The target is an LpdD-like chaperone-like domain-containing protein.

Target sequence: MKEYHTIIAENSKYQIELKAFCCDTDYSVTICGGTHYHVGAVAFGYAKMETDNLPGHKATVSVICGFGHRDDEVARWAARYLATELKCNVSVTAGVHIGNASHDELNVLMENCREACRKLVLQISDEKSKLS

Starting antibody Fv, numbered sequentially along each chain: VH: QVQLVQSGAEVKKPGASVKVSCKASGYTFTSHNIHWVRQAPGQGLEWMGWILPKAGYTNYAQKFQGRVTMTRDTSISTAYMELSRLRSDDTAVYYCARLSPDPSNYLRTSLDYWGQGTLVTVSS VL: DIQMTQSPSSLSASVGDRVTITCRASQSIDDYLNWYQQKPGKAPKLLIYAASTLQSGVPSRFSGSGSGTDFTLTISSLQPEDFATYYCQQTNLSPYTFGQGTKVEIK

The two are predicted to dock like this:
């Protein structure tokens, strides 16, 4: 399987690491970061609907999360974003943690998760343009 | 009562630099990100970037990457924005604003308090 | 970058009128959209965040709706203090772009 790897804010407590595997047309994605990697939530983004041709349509998302974790926010956002932009099905596993994080530190982690997802879309788009 | 007080208006020549200050009071300075937004005369709002005061970590709009530097001094609760190699189209009012994330969803954020703005005029 | 397009660019209205302003995103931003009010010579003031949540201290005549790409700010009964310029801002992806503004003027 083709693999993708991105690190944002490497060697800091705001680090986000993304790994993805290409499953033919679909992707399996893991996003971990902060000071302790774990599995806090899993989301599935589904892009195929009978209304795919309607303007402004976005992917449907289902989420499973563990007790007391806020990783569902990341998993949901990433699954929706990636499935919409890549026009495919995407699974996202998320586990991002900083011990005793302040609200602004959590926001920075979320910003870095978004950047990691944006870079994944750019990597995949660049590869597709080379094969055309 | 949350307040952001900015430094006074400045007149600069093309090629110079400007550093605008933003002093915070009424809250814990290191608990909120500071965003910088500018507005050219008669124009709309343009987002420039943010700083995390606790660690000095920054994020800049690509348009300003390489020309903007955002810093802070936590001992005096003050954020700074420096813009270098000024051009006439950098003439604007520069605002600092406090980020407030929604505690129930940290992806939902807003700029809830703004400084009064600092006019920077770039003319030869 | 996500482009935010407001409509109309300006409008004239009378006190008591219902005013509707729209904001359209170039791609889906879910509900990551804020509305600001700006009066001449003043900083913007937050009105609504997360598309529809009213900021504390903002009058209930202001309301927001929408998700995805199409959003609306409504003033149910325009007051004299509401003559201002209104901006939407997306917070889905950096750079966190603003609409070009909608000026609401006295008729």
């Amino acid at each position: 399987m083709k693999e993708y790897h991105t690190i944002i804010a490497e060697n800091s407590k705001y680090q986000i690491e993304l790994k993805a595997f290409c499953c033919d047309t679909d992707y399996s994605v893991t996003i971990c970061g902060g000071t302790h990697y774990h599995v806090g939530a899993v989301a599935f983004g589904y892009a195929k609907m009978e209304t795919d041709n309607l303007p402004g349509h976005k992917a449907t998302v289902s989420v499973i999360c563990g007790f007391g974790h806020r990783d569902d926010e990341v998993a949901r956002w990433a699954a929706r974003y990636l499935a919409t932009e890549l026009k495919c099905n995407v699974s996202v596993t998320a586990g991002v943690h900083i011990g005793n994080a302040s609200h602004d530190e959590l926001n920075v982690l979320m910003e870095n998760c978004r950047e990691a997802c944006r870079k994944l879309v750019l990597q995949i788009s660049d590869e597709k343009s080379k094969l055309s | 009562q949350v307040q952001l007080v900015q430094s006074g208006a400045e007149v600069k020549k093309p090629g110079a630099s400007v550093k605008v200050s933003c002093k915070a009071s009424g809250y814990t300075f290191t608990s909120h990100n500071i965003h910088w937004v500018r507005q050219a005369p008669g124009q709309g709002l343009e987002w420039m970037g943010w700083i995390l005061p606790k660690a000095g970590y920054t994020n800049y709009a690509q348009k300003f990457q390489g020309r903007v530097t955002m810093t802070r001094d936590t001992s005096i609760s003050t954020a700074y924005m420096e813009l270098s190699r000024l051009r006439s189209d950098d003439t604007a009012v520069y605002y600092c604003a406090r980020l407030s994330p929604d505690p129930s969803n940290y992806l939902r954020t807003s700029l809830d308090y703004w400084g009064q703005g600092t006019l920077v005029t770039v003319s030869s | 970058d996500i482009q935010m397009t407001q409509s109309p660019s300006s409008l004239s209205a009378s006190v008591g009128d219902r005013v509707t302003i729209t904001c359209r995103a170039s791609q889906s931003i879910d509900d990551y959209l804020n509305w600001y009010q700006q009066k001449p010579g003043k900083a913007p003031k937050l009105l609504i965040y997360a598309a529809s949540t009213l900021q504390s201290g903002v009058p209930s005549r202001f309301s927001g709706s929408g998700s995805g790409t199409d959003f609306t700010l409504t003033i149910s009964s325009l007051q004299p203090e509401d003559f201002a310029t209104y901006y939407c801002q997306q917070t889905n992806l950096s750079p966190y772009t603003f609409g070009q503004g909608t000026k609401v003027e006295i008729k």

All structures and outcomes here are computed predictions, plausible but untested by experiment.

## Candidate 1

Problem: VH Ser31 grazes target Asp104, while VH Tyr57 rests against target Ala9 and Val108. What does VH S31A + Y57P do?

Solution: It is predicted to be very damaging, with no reliable complex modelled. Proline removes the aromatic ring and may distort CDR-H2, though its effect cannot be separated from the alanine's. The starting design remains the baseline.

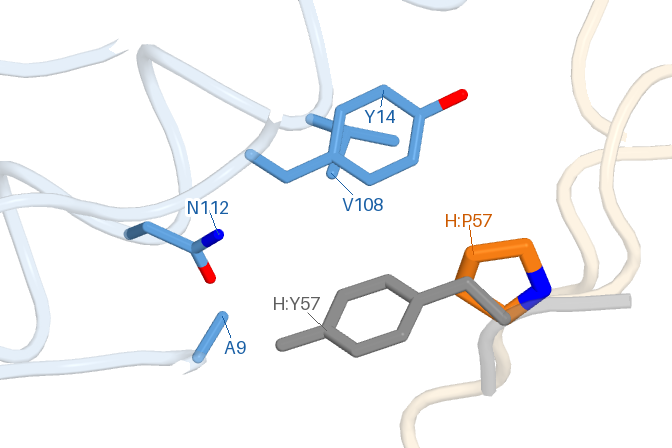
VH Y57P near target Ala9, Tyr14, Val108 and Asn112, with the old side chain gray, the new one orange and target residues blue. In every panel, a dashed line is a polar contact in that particular model; the description keeps to bonds found in a majority of the models.

## Candidate 2

Problem: VH Asn105 lies against target Glu73, and VL Tyr96 both touches and hydrogen-bonds to target Glu111. How does VH N105D + VL Y96F compare?

Solution: It ranks lower than the baseline. VH Asp105 puts a negative charge beside Glu73, and VL Phe96 keeps its packing without the hydrogen bond. VH Trp50 and Leu107 also lose contact with these glutamates. Charge repulsion is a plausible cause, although neither mutation is tested alone.

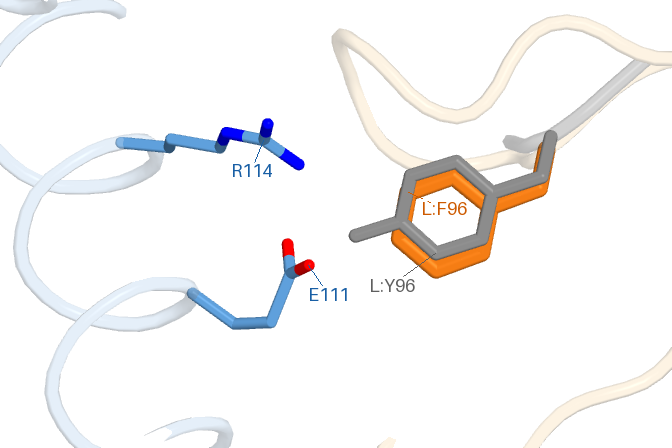
VL Y96F beside target Glu111 and Arg114.

## Candidate 3

Problem: VH Asn33 sits just within reach of target Asp104, Asn107 and Val108. What follows from VH N33F?

Solution: The result is a large predicted loss, without a trustworthy pose. The light contacts of asparagine may not mean there is room for a rigid, nonpolar ring.

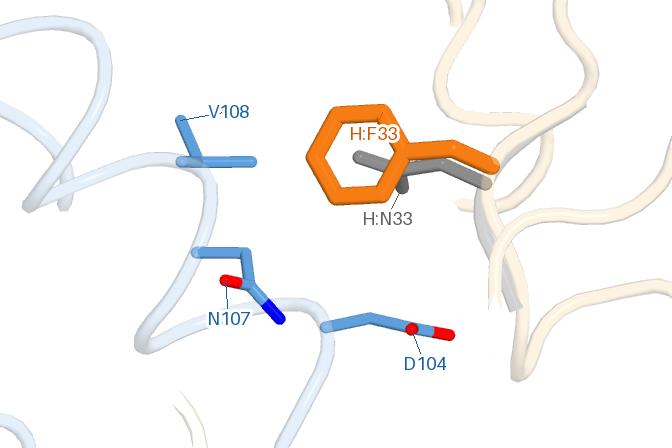
VH N33F with target Asp104, Asn107 and Val108.

## Candidate 4

Problem: VL Asn92 hydrogen-bonds to target Trp77, and VL Ser94 has a backbone hydrogen bond to target Arg118. How does VL N92Y + S94D fare?

Solution: It ranks far lower, and its placement on the target is uncertain. Tyrosine may be too large to preserve the Trp77 bond, but the added charge could also be responsible.

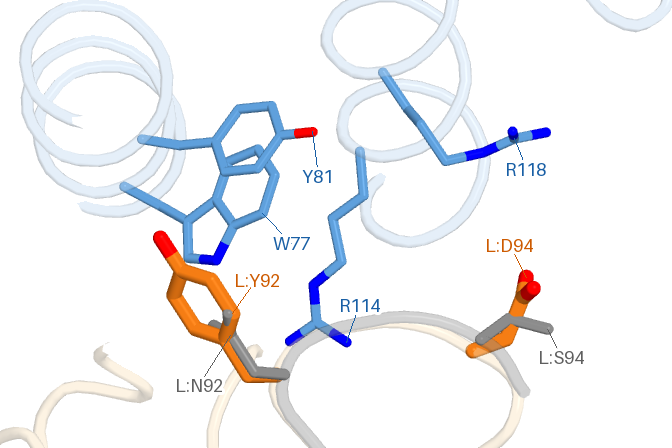
VL N92Y + S94D among target Trp77, Tyr81, Arg114 and Arg118.

## Candidate 5

Problem: VH Leu107 nestles against target Glu73, Trp77, Met110 and Arg114, with a backbone hydrogen bond to the last. VH Asn33 skims the target around Asp104. What about VH N33Q + L107R?

Solution: The pair is predicted to be strongly deleterious, leaving no dependable contacts to inspect. Arginine probably suits this partly hydrophobic patch poorly, especially beside Arg114, and the longer glutamine may contribute.

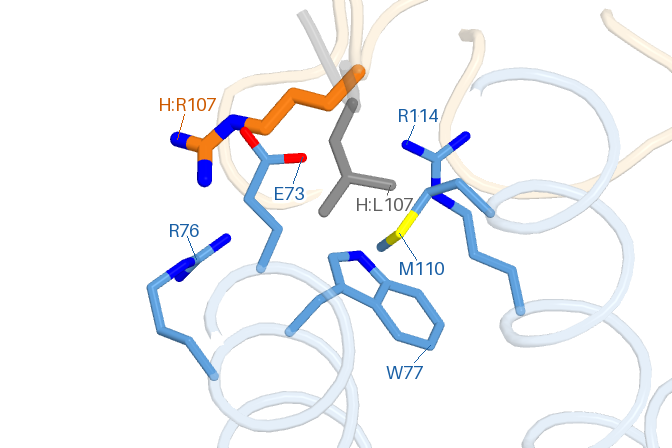
VH L107R with target Glu73, Trp77, Met110 and Arg114.

## Candidate 6

Problem: VL Ser94 meets target Arg118 through a backbone hydrogen bond. What happens with VL S94E alone?

Solution: It ranks far below the baseline and has no convincing pose. Glutamate could in principle pair with arginine, but target Glu111 is also nearby. Greater size, negative charge or both may be unsuitable here.

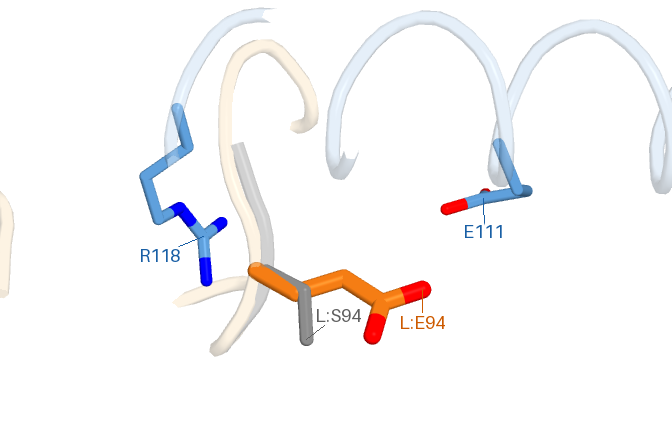
VL S94E, laid onto the baseline's pose, near target Glu111 and Arg118.

## Candidate 7

Problem: VL Asp30 forms salt bridges with target Lys58 and Arg80, while VL Leu93 leans on target Trp77 and Tyr81. What is the effect of VL D30W + L93E?

Solution: A large loss is predicted, with no clear binding arrangement. Either mutation could explain it: tryptophan cannot form the salt bridges, and glutamate brings charge to an aromatic surface.

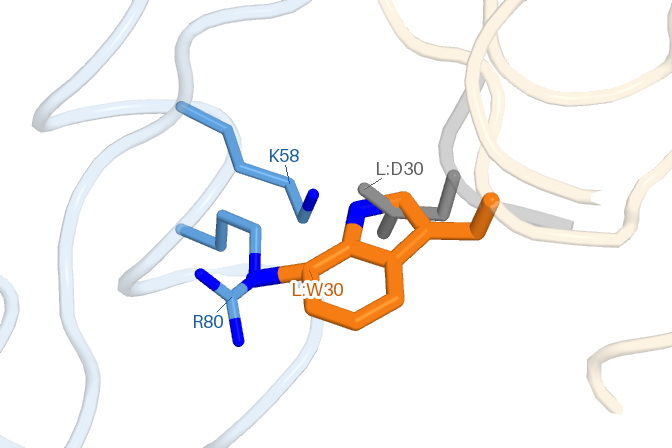
VL D30W beside target Lys58 and Arg80.

## Candidate 8

Problem: VH Thr30 brushes target Asp104, and VL Thr91 makes a backbone hydrogen bond to target Arg114. Where does VH T30K + VL T91D rank?

Solution: It ranks much lower, and no reliable complex emerges. Both new charges look complementary to the target, so the old contacts do not explain the result.

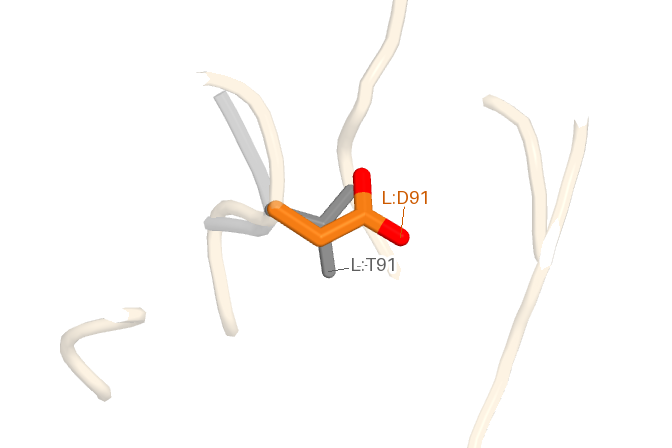
VL T91D, with no target residue close enough to be drawn.

## Candidate 9

Problem: VH Leu99 makes only glancing contact with target Asn107. What does VH L99K change?

Solution: It is predicted to be advantageous and becomes the new baseline. VH Lys99 packs against target Asp104 and Asn107 and forms a salt bridge with Asp104. VH Asn33 also gains packing and a backbone hydrogen bond there. The long, positive side chain seems to anchor this acidic spot, outweighing lost CDR-H3 contacts with target Glu73 and Trp77.

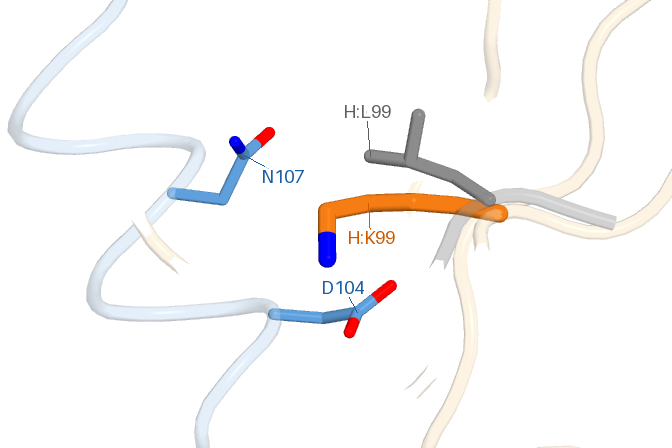
VH L99K with target Asp104 and Asn107.

## Candidate 10

Problem: In the baseline, VH Leu52 contacts target Tyr14, Asp104, Glu105 and Val108, while VH Thr109 only just reaches target Asn107 and Glu111. How does VH L52D + T109V fare?

Solution: It is predicted to be highly damaging, and the pose is unresolved. Aspartate likely trades hydrophobic packing for repulsion from the target's acids. Losing the threonine hydroxyl may matter too.

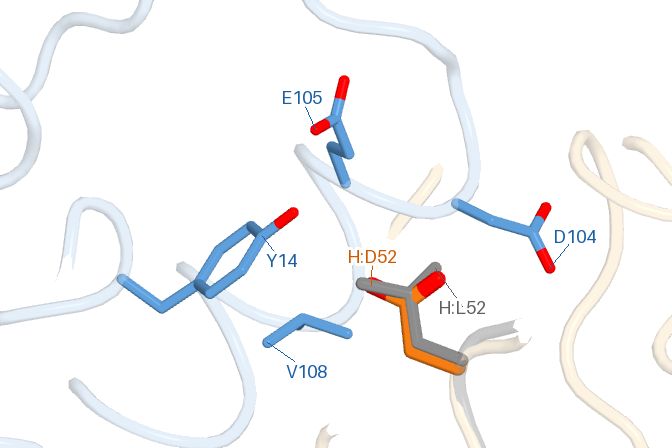
VH L52D, laid onto the baseline's pose, near target Tyr14, Asp104, Glu105 and Val108.

## Candidate 11

Problem: VH Arg108 has a backbone hydrogen bond to target Asn107, and VL Tyr96 hydrogen-bonds to target Glu111. What comes of VH R108Y + VL Y96F?

Solution: This is a predicted gain, and both mutations join VH L99K in the baseline. VH Tyr108 only grazes Asn107, VL Phe96 packs against Glu111, and VH Tyr106 gains a hydrogen bond to the backbone of target Arg70. CDR-H3 may settle more favorably, but neither mutation can take sole credit. VL Y96F also appears in lower-ranking candidate 2, suggesting that the accompanying mutations matter.

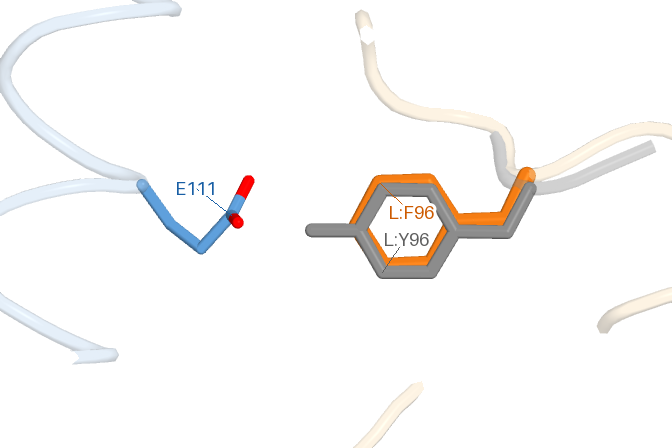
VL Y96F beside target Glu111.

## Candidate 12

Problem: VH Leu52 sits against target Tyr14, Asp104, Glu105 and Val108, and VH Pro101 lightly touches target His103. What does VH L52W + P101Y do?

Solution: It ranks far lower. VH Trp52 keeps those neighbors and hydrogen-bonds to Asp104, while VH Tyr101 packs against target His103, Asp104 and Asn107. However, VH Asn33 loses its hold on Asp104, and VH Trp50 parts from Val108. The larger rings may displace more useful contacts, or removing proline may loosen CDR-H3.

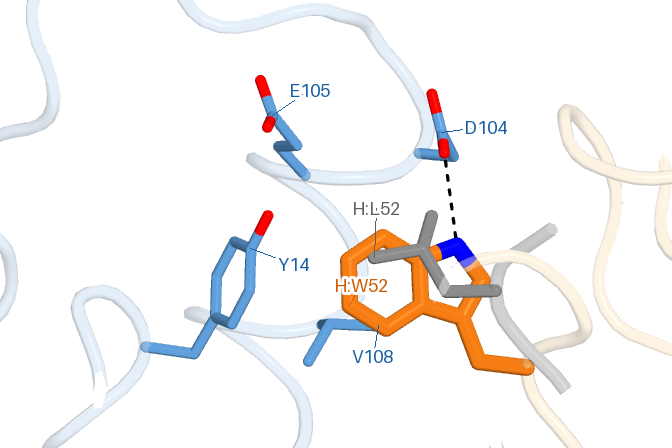
VH L52W among target Tyr14, Asp104, Glu105 and Val108.

## Candidate 13

Problem: VL Ser94 retains its backbone hydrogen bond to target Arg118, which VL Pro95 brushes. How does VL S94D + P95Q compare?

Solution: The predicted loss is large, with no credible pose. This agrees with the earlier acidic substitutions at VL position 94, although replacing proline could itself reshape CDR-L3.

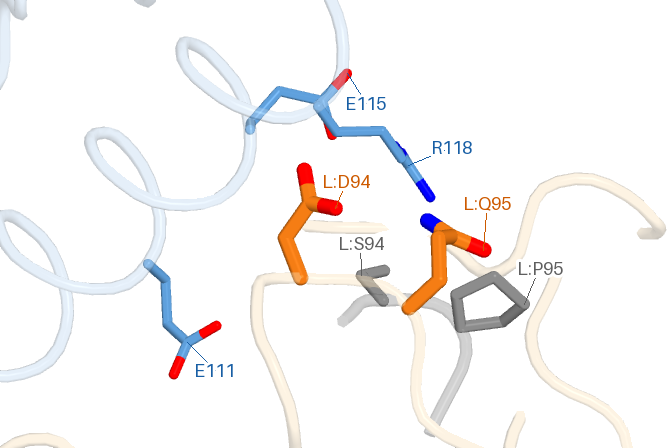
VL S94D + P95Q, laid onto the baseline's pose, near target Glu111, Glu115 and Arg118.

## Candidate 14

Problem: VH Tyr57 now covers target Ala9, Tyr14 and Val108 and hydrogen-bonds to target Asn112. VL Ser94 still bonds to target Arg118. What results from VH Y57L + VL S94I?

Solution: The combination is predicted to be strongly deleterious. VH Leu57 keeps only the Tyr14 contact, and VL Ile94 loses the backbone bond, merely skimming target Glu111 and Arg118. Both probably contribute: leucine lacks tyrosine's reach and hydroxyl, and branched isoleucine may shift its loop.

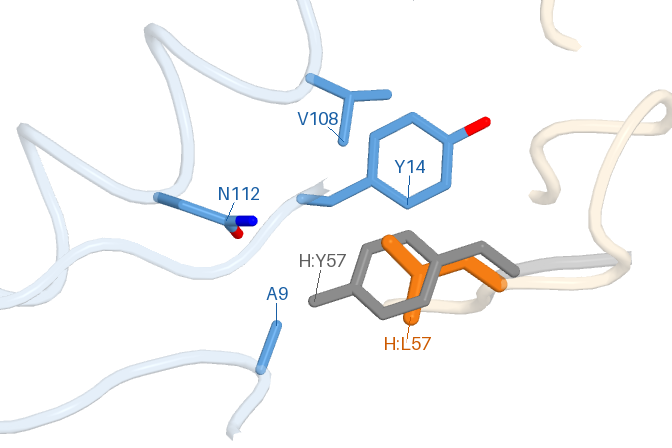
VH Y57L with target Ala9, Tyr14, Val108 and Asn112.

## What the predictions favor

The best design is candidate 11, carrying VH L99K + VH R108Y + VL Y96F. It ranks far higher than the start, and its interface is modelled with confidence.

Final sequence: VH: QVQLVQSGAEVKKPGASVKVSCKASGYTFTSHNIHWVRQAPGQGLEWMGWILPKAGYTNYAQKFQGRVTMTRDTSISTAYMELSRLRSDDTAVYYCARKSPDPSNYLYTSLDYWGQGTLVTVSS VL: DIQMTQSPSSLSASVGDRVTITCRASQSIDDYLNWYQQKPGKAPKLLIYAASTLQSGVPSRFSGSGSGTDFTLTISSLQPEDFATYYCQQTNLSPFTFGQGTKVEIK

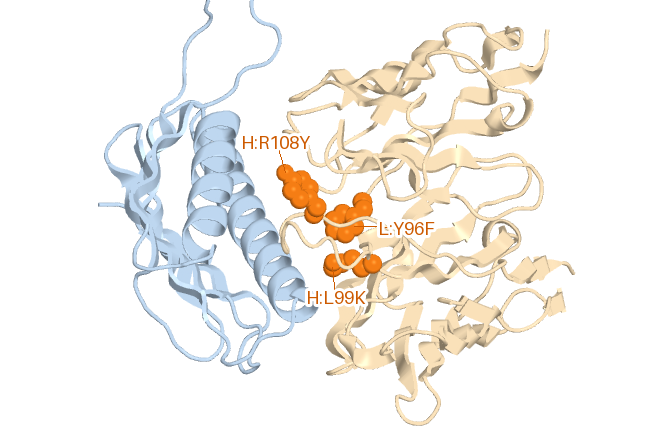
The final complex, with the target pale blue, the binder pale orange and side chains that differ from the start as orange spheres.

In VH, the predictions favor lysine at 99 to pair with target Asp104, the only gain traced to a single mutation. They also favor keeping hydrophobic Trp50, Leu52 and Tyr57 around target Val108, with compact, polar Asn33 beside Asp104. VH Tyr106 supplies a ring and hydrogen bonds around target Arg70 and Asn107, while VH Leu107 provides nonpolar packing against target Met110.

In VL, they favor aromatic Tyr32, polar Asn92 and hydrophobic Leu93 around target Trp77, and small Ser94 with its backbone bond to target Arg118. VL Phe96 is accommodated against target Glu111 alongside VH Lys99 and Tyr108.

The clearest things to avoid are phenylalanine at VH 33 and glutamate at VL 94. Paired mutations also caution against placing acids beside target acids, adding charge to hydrophobic contacts and replacing loop prolines. Neither a nearby opposite charge nor extra contact ensures a predicted gain.